Target, the restriction system protein Mrr-like N-terminal domain-containing protein from Actinomycetes: MVGKEVLKQWLVEALSELGGSAHHVRIAERIWAVHEGELRAAGDLFYTWQYDLRWAAQLLRNEGYLQKIDGRSKGIWNLTEAGRMSSSVSATEAIHIEGHVE

Starting binder, a nanobody (VHH): QVQLQESGGGLVQPGGSLRLSCAASGRISGNYTMSWFRQAPGKEREFVAVAPSGGDRAFYADSVQGRFTVSRDDAKNTVYLQMNSLKPEDTAVYYCAIIDPDDFDLEPKYWGQGTQVTVSA

A model of the two together, with the target as the first chain:
């Protein structure tokens, strides 16, 4: 059973598949398309995951994987170059390796 | 108009502890959450912790997970940040912020003036 800690990884994965820039609704739709089964089995996360995703985005901004919000493109989330490189590595490794992705 | 006042900062040795407080005053309508951010010298401001509702839904930056604890006293409109096992890397100005949790971008609406935390041997 997965918890909210997977949402950082799923967010980067989904955003990469969408070309690195997408509206958060498209990101959530992609996450659902790929991870529906895991979410349905996740207990409380099944009901909270879209809210928790917003905080996962905040964590990714801290880590330099997601661009900081600047107010110009409301609701559009963008991978940084580091986030794009993390996505390539994420196909084979966990995203939790902080400080080793530039 | 909302005002936020942080307190509790100071100079502390590595391994030490501090407790920050942030009191909100003025009219706050609707649903909101109180969050902690910090800005180290030469770095951009970064998210630290939030306790939107109930302790089990708190979110922490990975760098502080397990060392910092956020809590809230709704009767006083005050949020706290208990900082344990402090490291020199935790040196920063710590800011309190109010965020509308329904804002998909979670962009802070109101900021406090900040309180300095310095962790130095």

Residues are numbered sequentially along each chain, not by an antibody scheme. The site is largely helical, with target W55 amid Y51, D52, R54 and Q58, and target I69, G75 and W77 forming an adjoining loop-and-strand patch. The nanobody engages it with all three CDR loops and part of its framework. Every structure and outcome here is a computational prediction, unconfirmed by experiment. Each design modifies the incumbent, the best binder so far.

For the F59M, L106E variant, the predicted strength of binding shrinks. In CDR2, M59 exchanges phenylalanine's contact with target K4 for one with Y51. In CDR3, E106 forms salt bridges with target R54 and R61 but gives up leucine's contact with W55. Backbone hydrogen bonds from binder A58 and P101 also disappear. The new charge pairs apparently cannot cover these losses, and the starting binder stays.

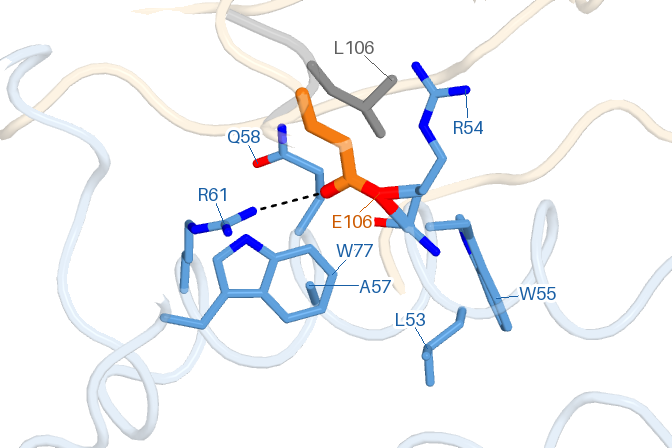
L106E near target R54, W55, Q58 and R61, with the old side chain gray, the new one orange and target residues blue. Each close-up shows one of several predicted models, with close polar atoms joined by dashes; the text counts only contacts that most of the models share.

V50W with D105P greatly destabilizes the modelled complex. Previously, V50 in CDR2 rested against target W55, while D105 in CDR3 touched target I69 and hydrogen-bonded to W77 and the G75 backbone. The variant cannot be placed reliably, so its contacts are unknown. Tryptophan may be too bulky, and proline cannot reproduce aspartate's side-chain bonds.

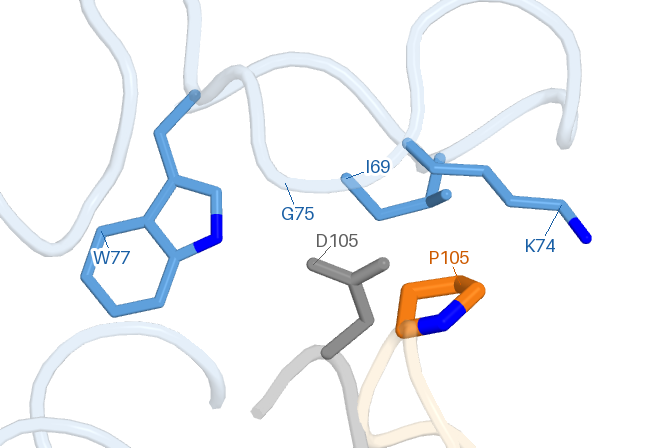
D105P with target I69, K74, G75 and W77.

In the A58T, P101I mutant, predicted target binding is enhanced. Both positions keep their backbone hydrogen bonds, T58 in CDR2 to target K4 and I101 in CDR3 to target R54. Neighbouring binder D103 gains a backbone bond to R54, perhaps because removing proline lets the loop settle differently. This design becomes the incumbent, carrying both substitutions forward.

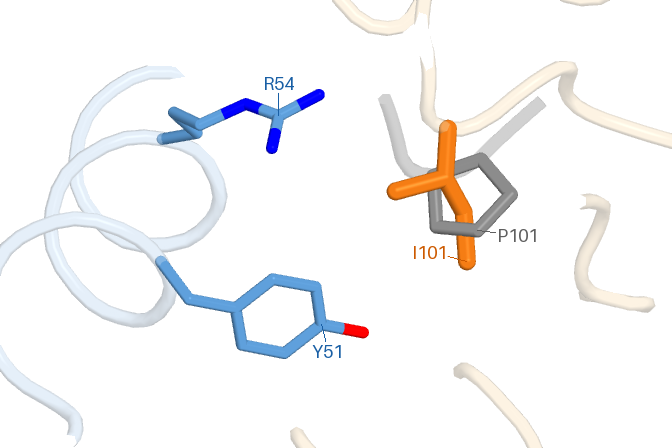
P101I beside target Y51 and R54.

As a result of T58Q, I101D, D105I and L106T, much predicted affinity is lost. Q58 and D101 no longer bond to target K4 and R54. I105, with a nonpolar side chain, loses the bonds to target G75 and W77, and the shorter T106 retains R54 but releases W55 and Q58. New contacts with target Y51 and Q58 elsewhere seem poor compensation for so much of CDR3's grip.

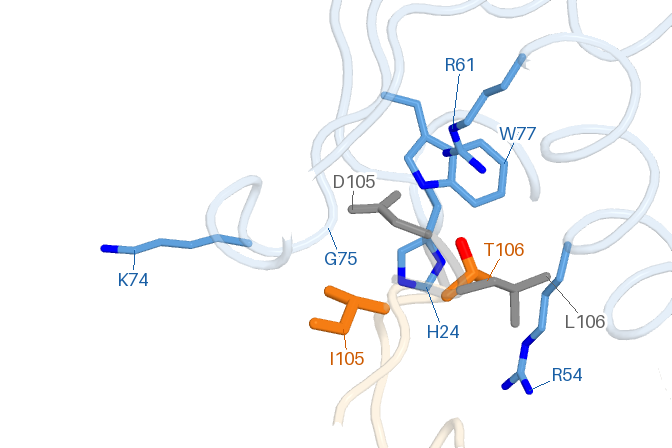
D105I and L106T near target R54, R61, G75 and W77, with the old binder laid onto the new pose.

Predicted affinity following V50Y, T58G, F59Y and F104V turns out essentially unchanged. The tyrosines keep the old packing and add hydrogen bonds, Y50 to target Y51 and Y59 to target D52. V104 in CDR3 meets target H24 and R54 as phenylalanine did, and binder D103 and D105 pair with target K74. However, G58 loses its bond to target K4, and binder R57 its salt bridge with D52. Gains and losses may cancel, and the incumbent stands.

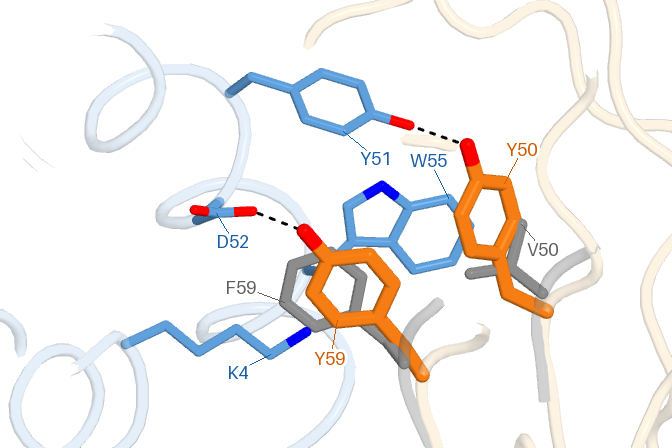
F59Y and V50Y among target K4, Y51, D52 and W55.

With S29F, T33A, I101P and L106F, the computed strength of binding shrinks. In CDR1, position 29 has no lasting target contact in either form, while A33 loses threonine's contact with target W55. The restored P101 still bonds to target R54. F106 adds contact with target Y51 but drops the backbone bond to Q58, suggesting that a larger hydrophobic group need not fit better.

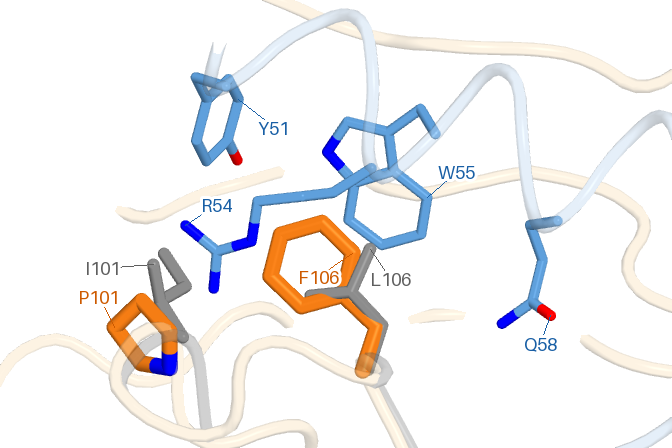
L106F and I101P with target Y51, R54, W55 and Q58.

T33I with F104E leaves the modelled complex about as stable as before. I33 touches target W55 just as threonine did. E104 keeps target H24 and trades R54 for G75. Binder D103, D105 and E107 gain salt bridges with target K74, but I101 and D103 lose their backbone bonds to R54. CDR3 seems to swap one set of partners for another, and neither substitution is kept.

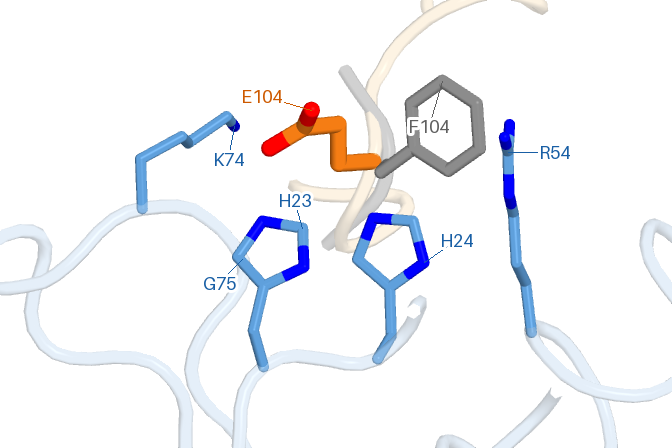
F104E near target H24, R54, K74 and G75.

In the T58S, F59L, I101M, D105S mutant, predicted binding is sharply diminished. S58 leaves target K4, and L59 retains only W55 of phenylalanine's partners. S105 still bonds to target W77 but no longer reaches I69 or G75, and binder L106 loses its bond to Q58. Although M101 adds packing against target Y51 and W55, smaller side chains appear to loosen both loops at once.

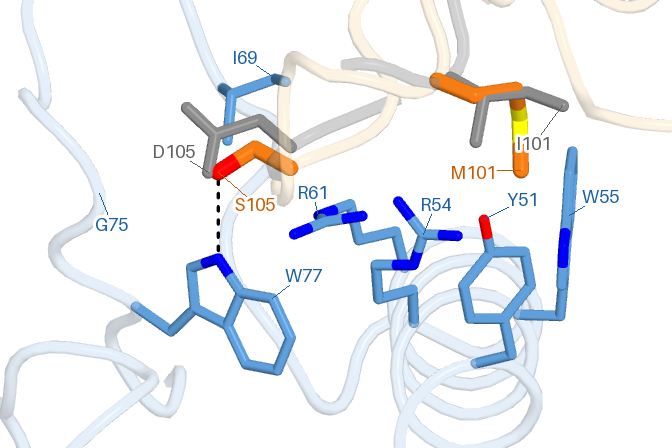
D105S and I101M with target Y51, R54, W55, I69, G75 and W77.

Through D102R and D105N, predicted affinity is lost. Position 102 in CDR3 only grazes target R54 either way, though arginine brings like charge near it. N105 preserves the contact with target I69 and the bond to W77, but not the bond to the G75 backbone. Asparagine replaces one of aspartate's accepting oxygens with a donor group, which could explain that missing bond.

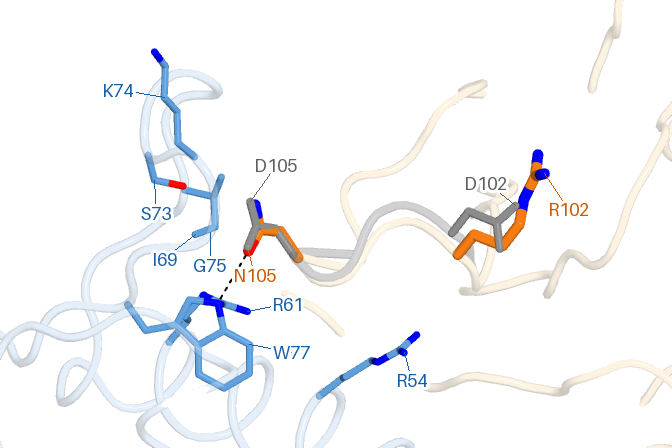
D105N and D102R near target R54, I69, G75 and W77.

Predicted affinity following V50S, P52L, T58I and I101K turns out higher. S50 still lies against target W55, and I58 and K101 keep the backbone bonds to target K4 and R54. L52 in CDR2 brushes target Y51, which binder F59 now also contacts, while binder I99 loses W55 and D103 its bond to R54. These modest shifts do not clearly explain the gain. All four substitutions pass into the new incumbent.

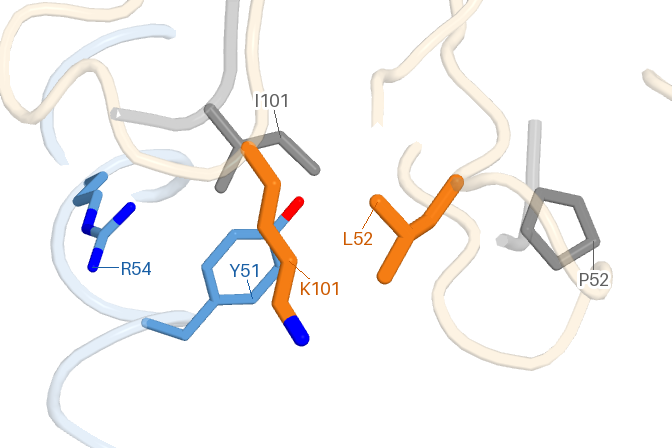
I101K and P52L beside target Y51 and R54.

For the S50V, K101I variant, the predicted strength of binding falls. V50 touches target W55 as serine did, and I101 keeps the bond to target R54 while adding contact with Y51. Binder R57 and F59, however, both lose Y51. Since this reverses half of the previous design, S50, K101 or both probably contribute in this background, and both are retained.

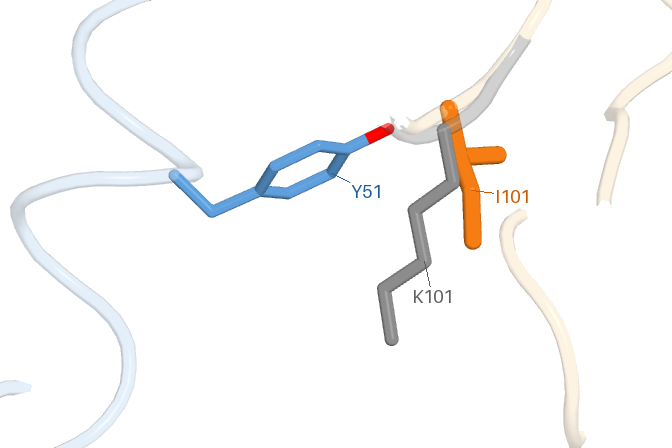
K101I next to target Y51.

I58T with F104E stabilizes the modelled complex. T58 maintains the backbone bond to target K4. E104 gives up phenylalanine's contact with target R54, but touches G75 and hydrogen-bonds to H24, a good partner for a carboxylate. The backbone bond to R54 passes from binder K101 to D103. F104E brought no gain alongside T33I, when the H24 bond was absent, so any benefit may depend on context. This design is the new incumbent.

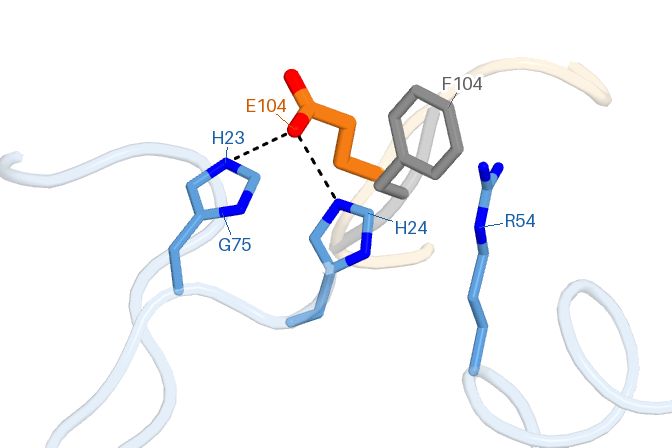
F104E with target H23, H24, R54 and G75.

In the S50L, L106S mutant, computed binding is greatly diminished. L50 remains against target W55. S106 keeps W55 and the backbone bond to target Q58, but loses leucine's packing against R54, even as binder K101 regains its bond there. Serine may leave this space underfilled, or leucine may crowd position 50; the design cannot separate the two.

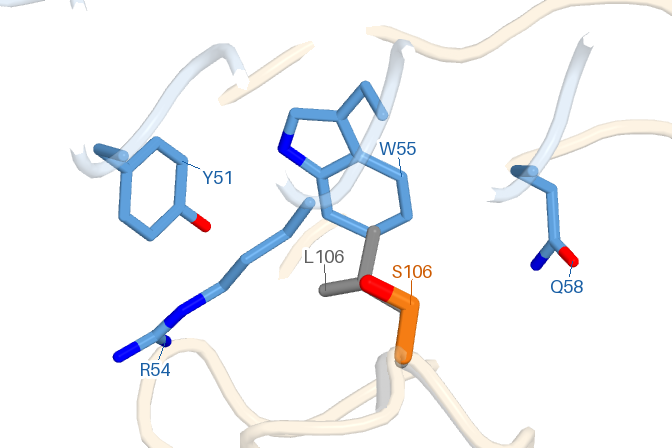
L106S among target Y51, R54, W55 and Q58.

As a result of S35N, R57K, D102R and E104D, predicted affinity declines. N35 in CDR1 and R102 remain marginal, near target W55 and R54 respectively. K57 in CDR2 preserves the salt bridge with target D52 but loses arginine's contact with T48. The shorter D104 keeps the bond to target H24 and pairs with R54, yet leaves G75. Conserving charge at 57 and 104 does not conserve their packing.

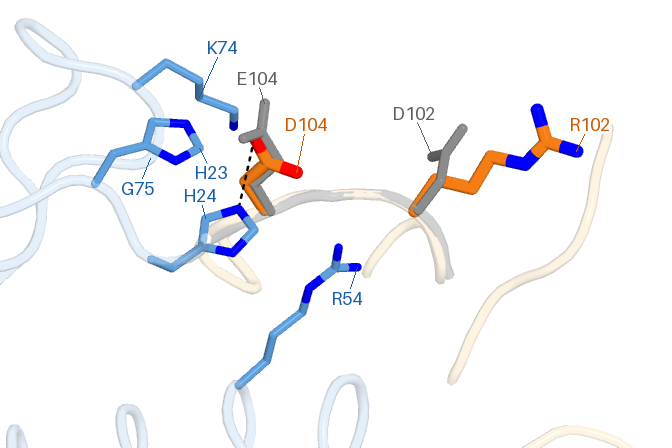
E104D and D102R near target H24, R54 and G75.

Predicted affinity following S50V and L106P turns out far lower. V50 still meets target W55, and P106 still meets R54 and W55, but the backbone bond to target Q58 is gone. Proline lacks an amide hydrogen and constrains the loop, which may also explain why binder E104 loses its bond to target H24. Binder T33 and F59 shed contacts too.

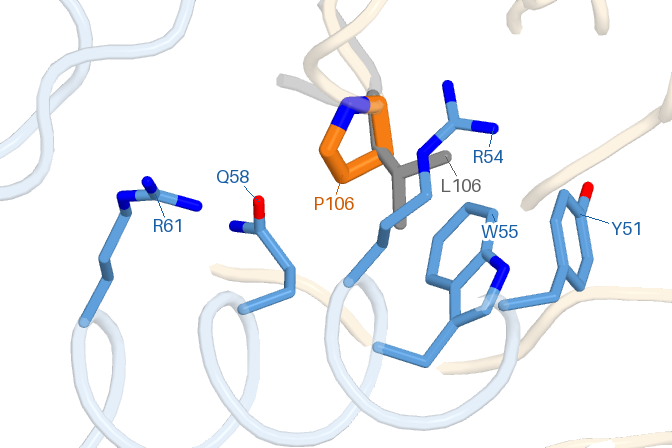
L106P with target R54, W55, Q58 and R61.

S35K, I99G, D105Q and L106W together strongly destabilize the modelled complex. K35 and G99, the latter in CDR3, lose what slight contact these positions had with target W55. Q105 forfeits aspartate's hydrogen bonds to target R61, G75 and W77, and W106 holds only R54. Binder T33 and S50 also leave W55, suggesting that the larger CDR3 side chains disturb the whole fit.

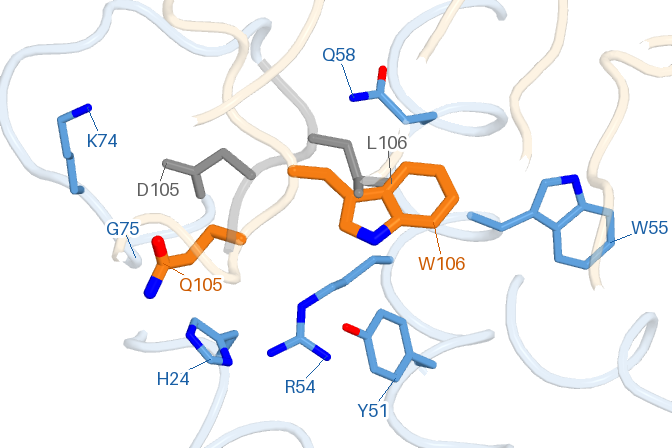
L106W and D105Q near target R54, W55, Q58 and G75.

The best design overall carries V50S, P52L, A58T, P101K and F104E. It has a confidently modelled interface and is predicted to bind far better than the starting nanobody: QVQLQESGGGLVQPGGSLRLSCAASGRISGNYTMSWFRQAPGKEREFVASALSGGDRTFYADSVQGRFTVSRDDAKNTVYLQMNSLKPEDTAVYYCAIIDKDDEDLEPKYWGQGTQVTVSA

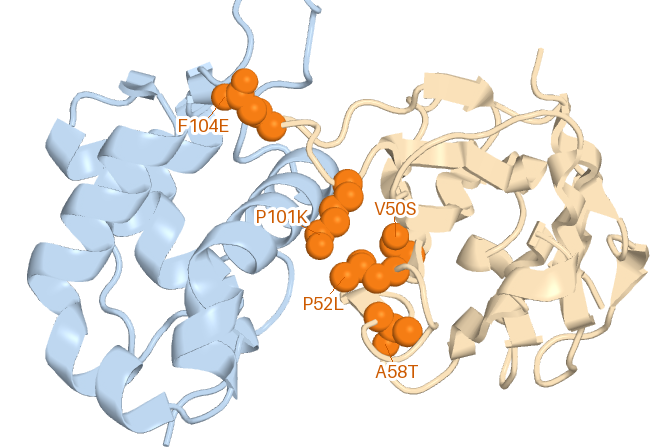
The whole final complex, with the target pale blue, the binder pale orange and side chains that differ from the start as orange spheres.

The predictions favor a binder that surrounds target W55 while holding the neighbouring polar groups. In CDR3, they favor aspartate at 105, bonding to target G75 and W77, and leucine at 106, lying against target R54 and W55 with its backbone bonded to Q58. Every design that replaces either fares worse, although always with other substitutions present. Glutamate at 104 suits target H24, and lysine at 101 is favored in combination with serine at 50.

In CDR2, the predictions favor an aromatic ring at 59 across target K4, D52 and W55, arginine at 57 against T48 and D52, and a residue at 58, such as threonine, that preserves the backbone bond to K4. Binder T33, F47 and S50 complete the cover of W55. Framework F47, E44, R45 and D62 supply contacts with target N62, K68 and K8, but are never varied. The changes to avoid are proline or a marked change of size at 105 or 106, probably arginine at 102, and new salt bridges bought at the expense of existing packing and backbone hydrogen bonds.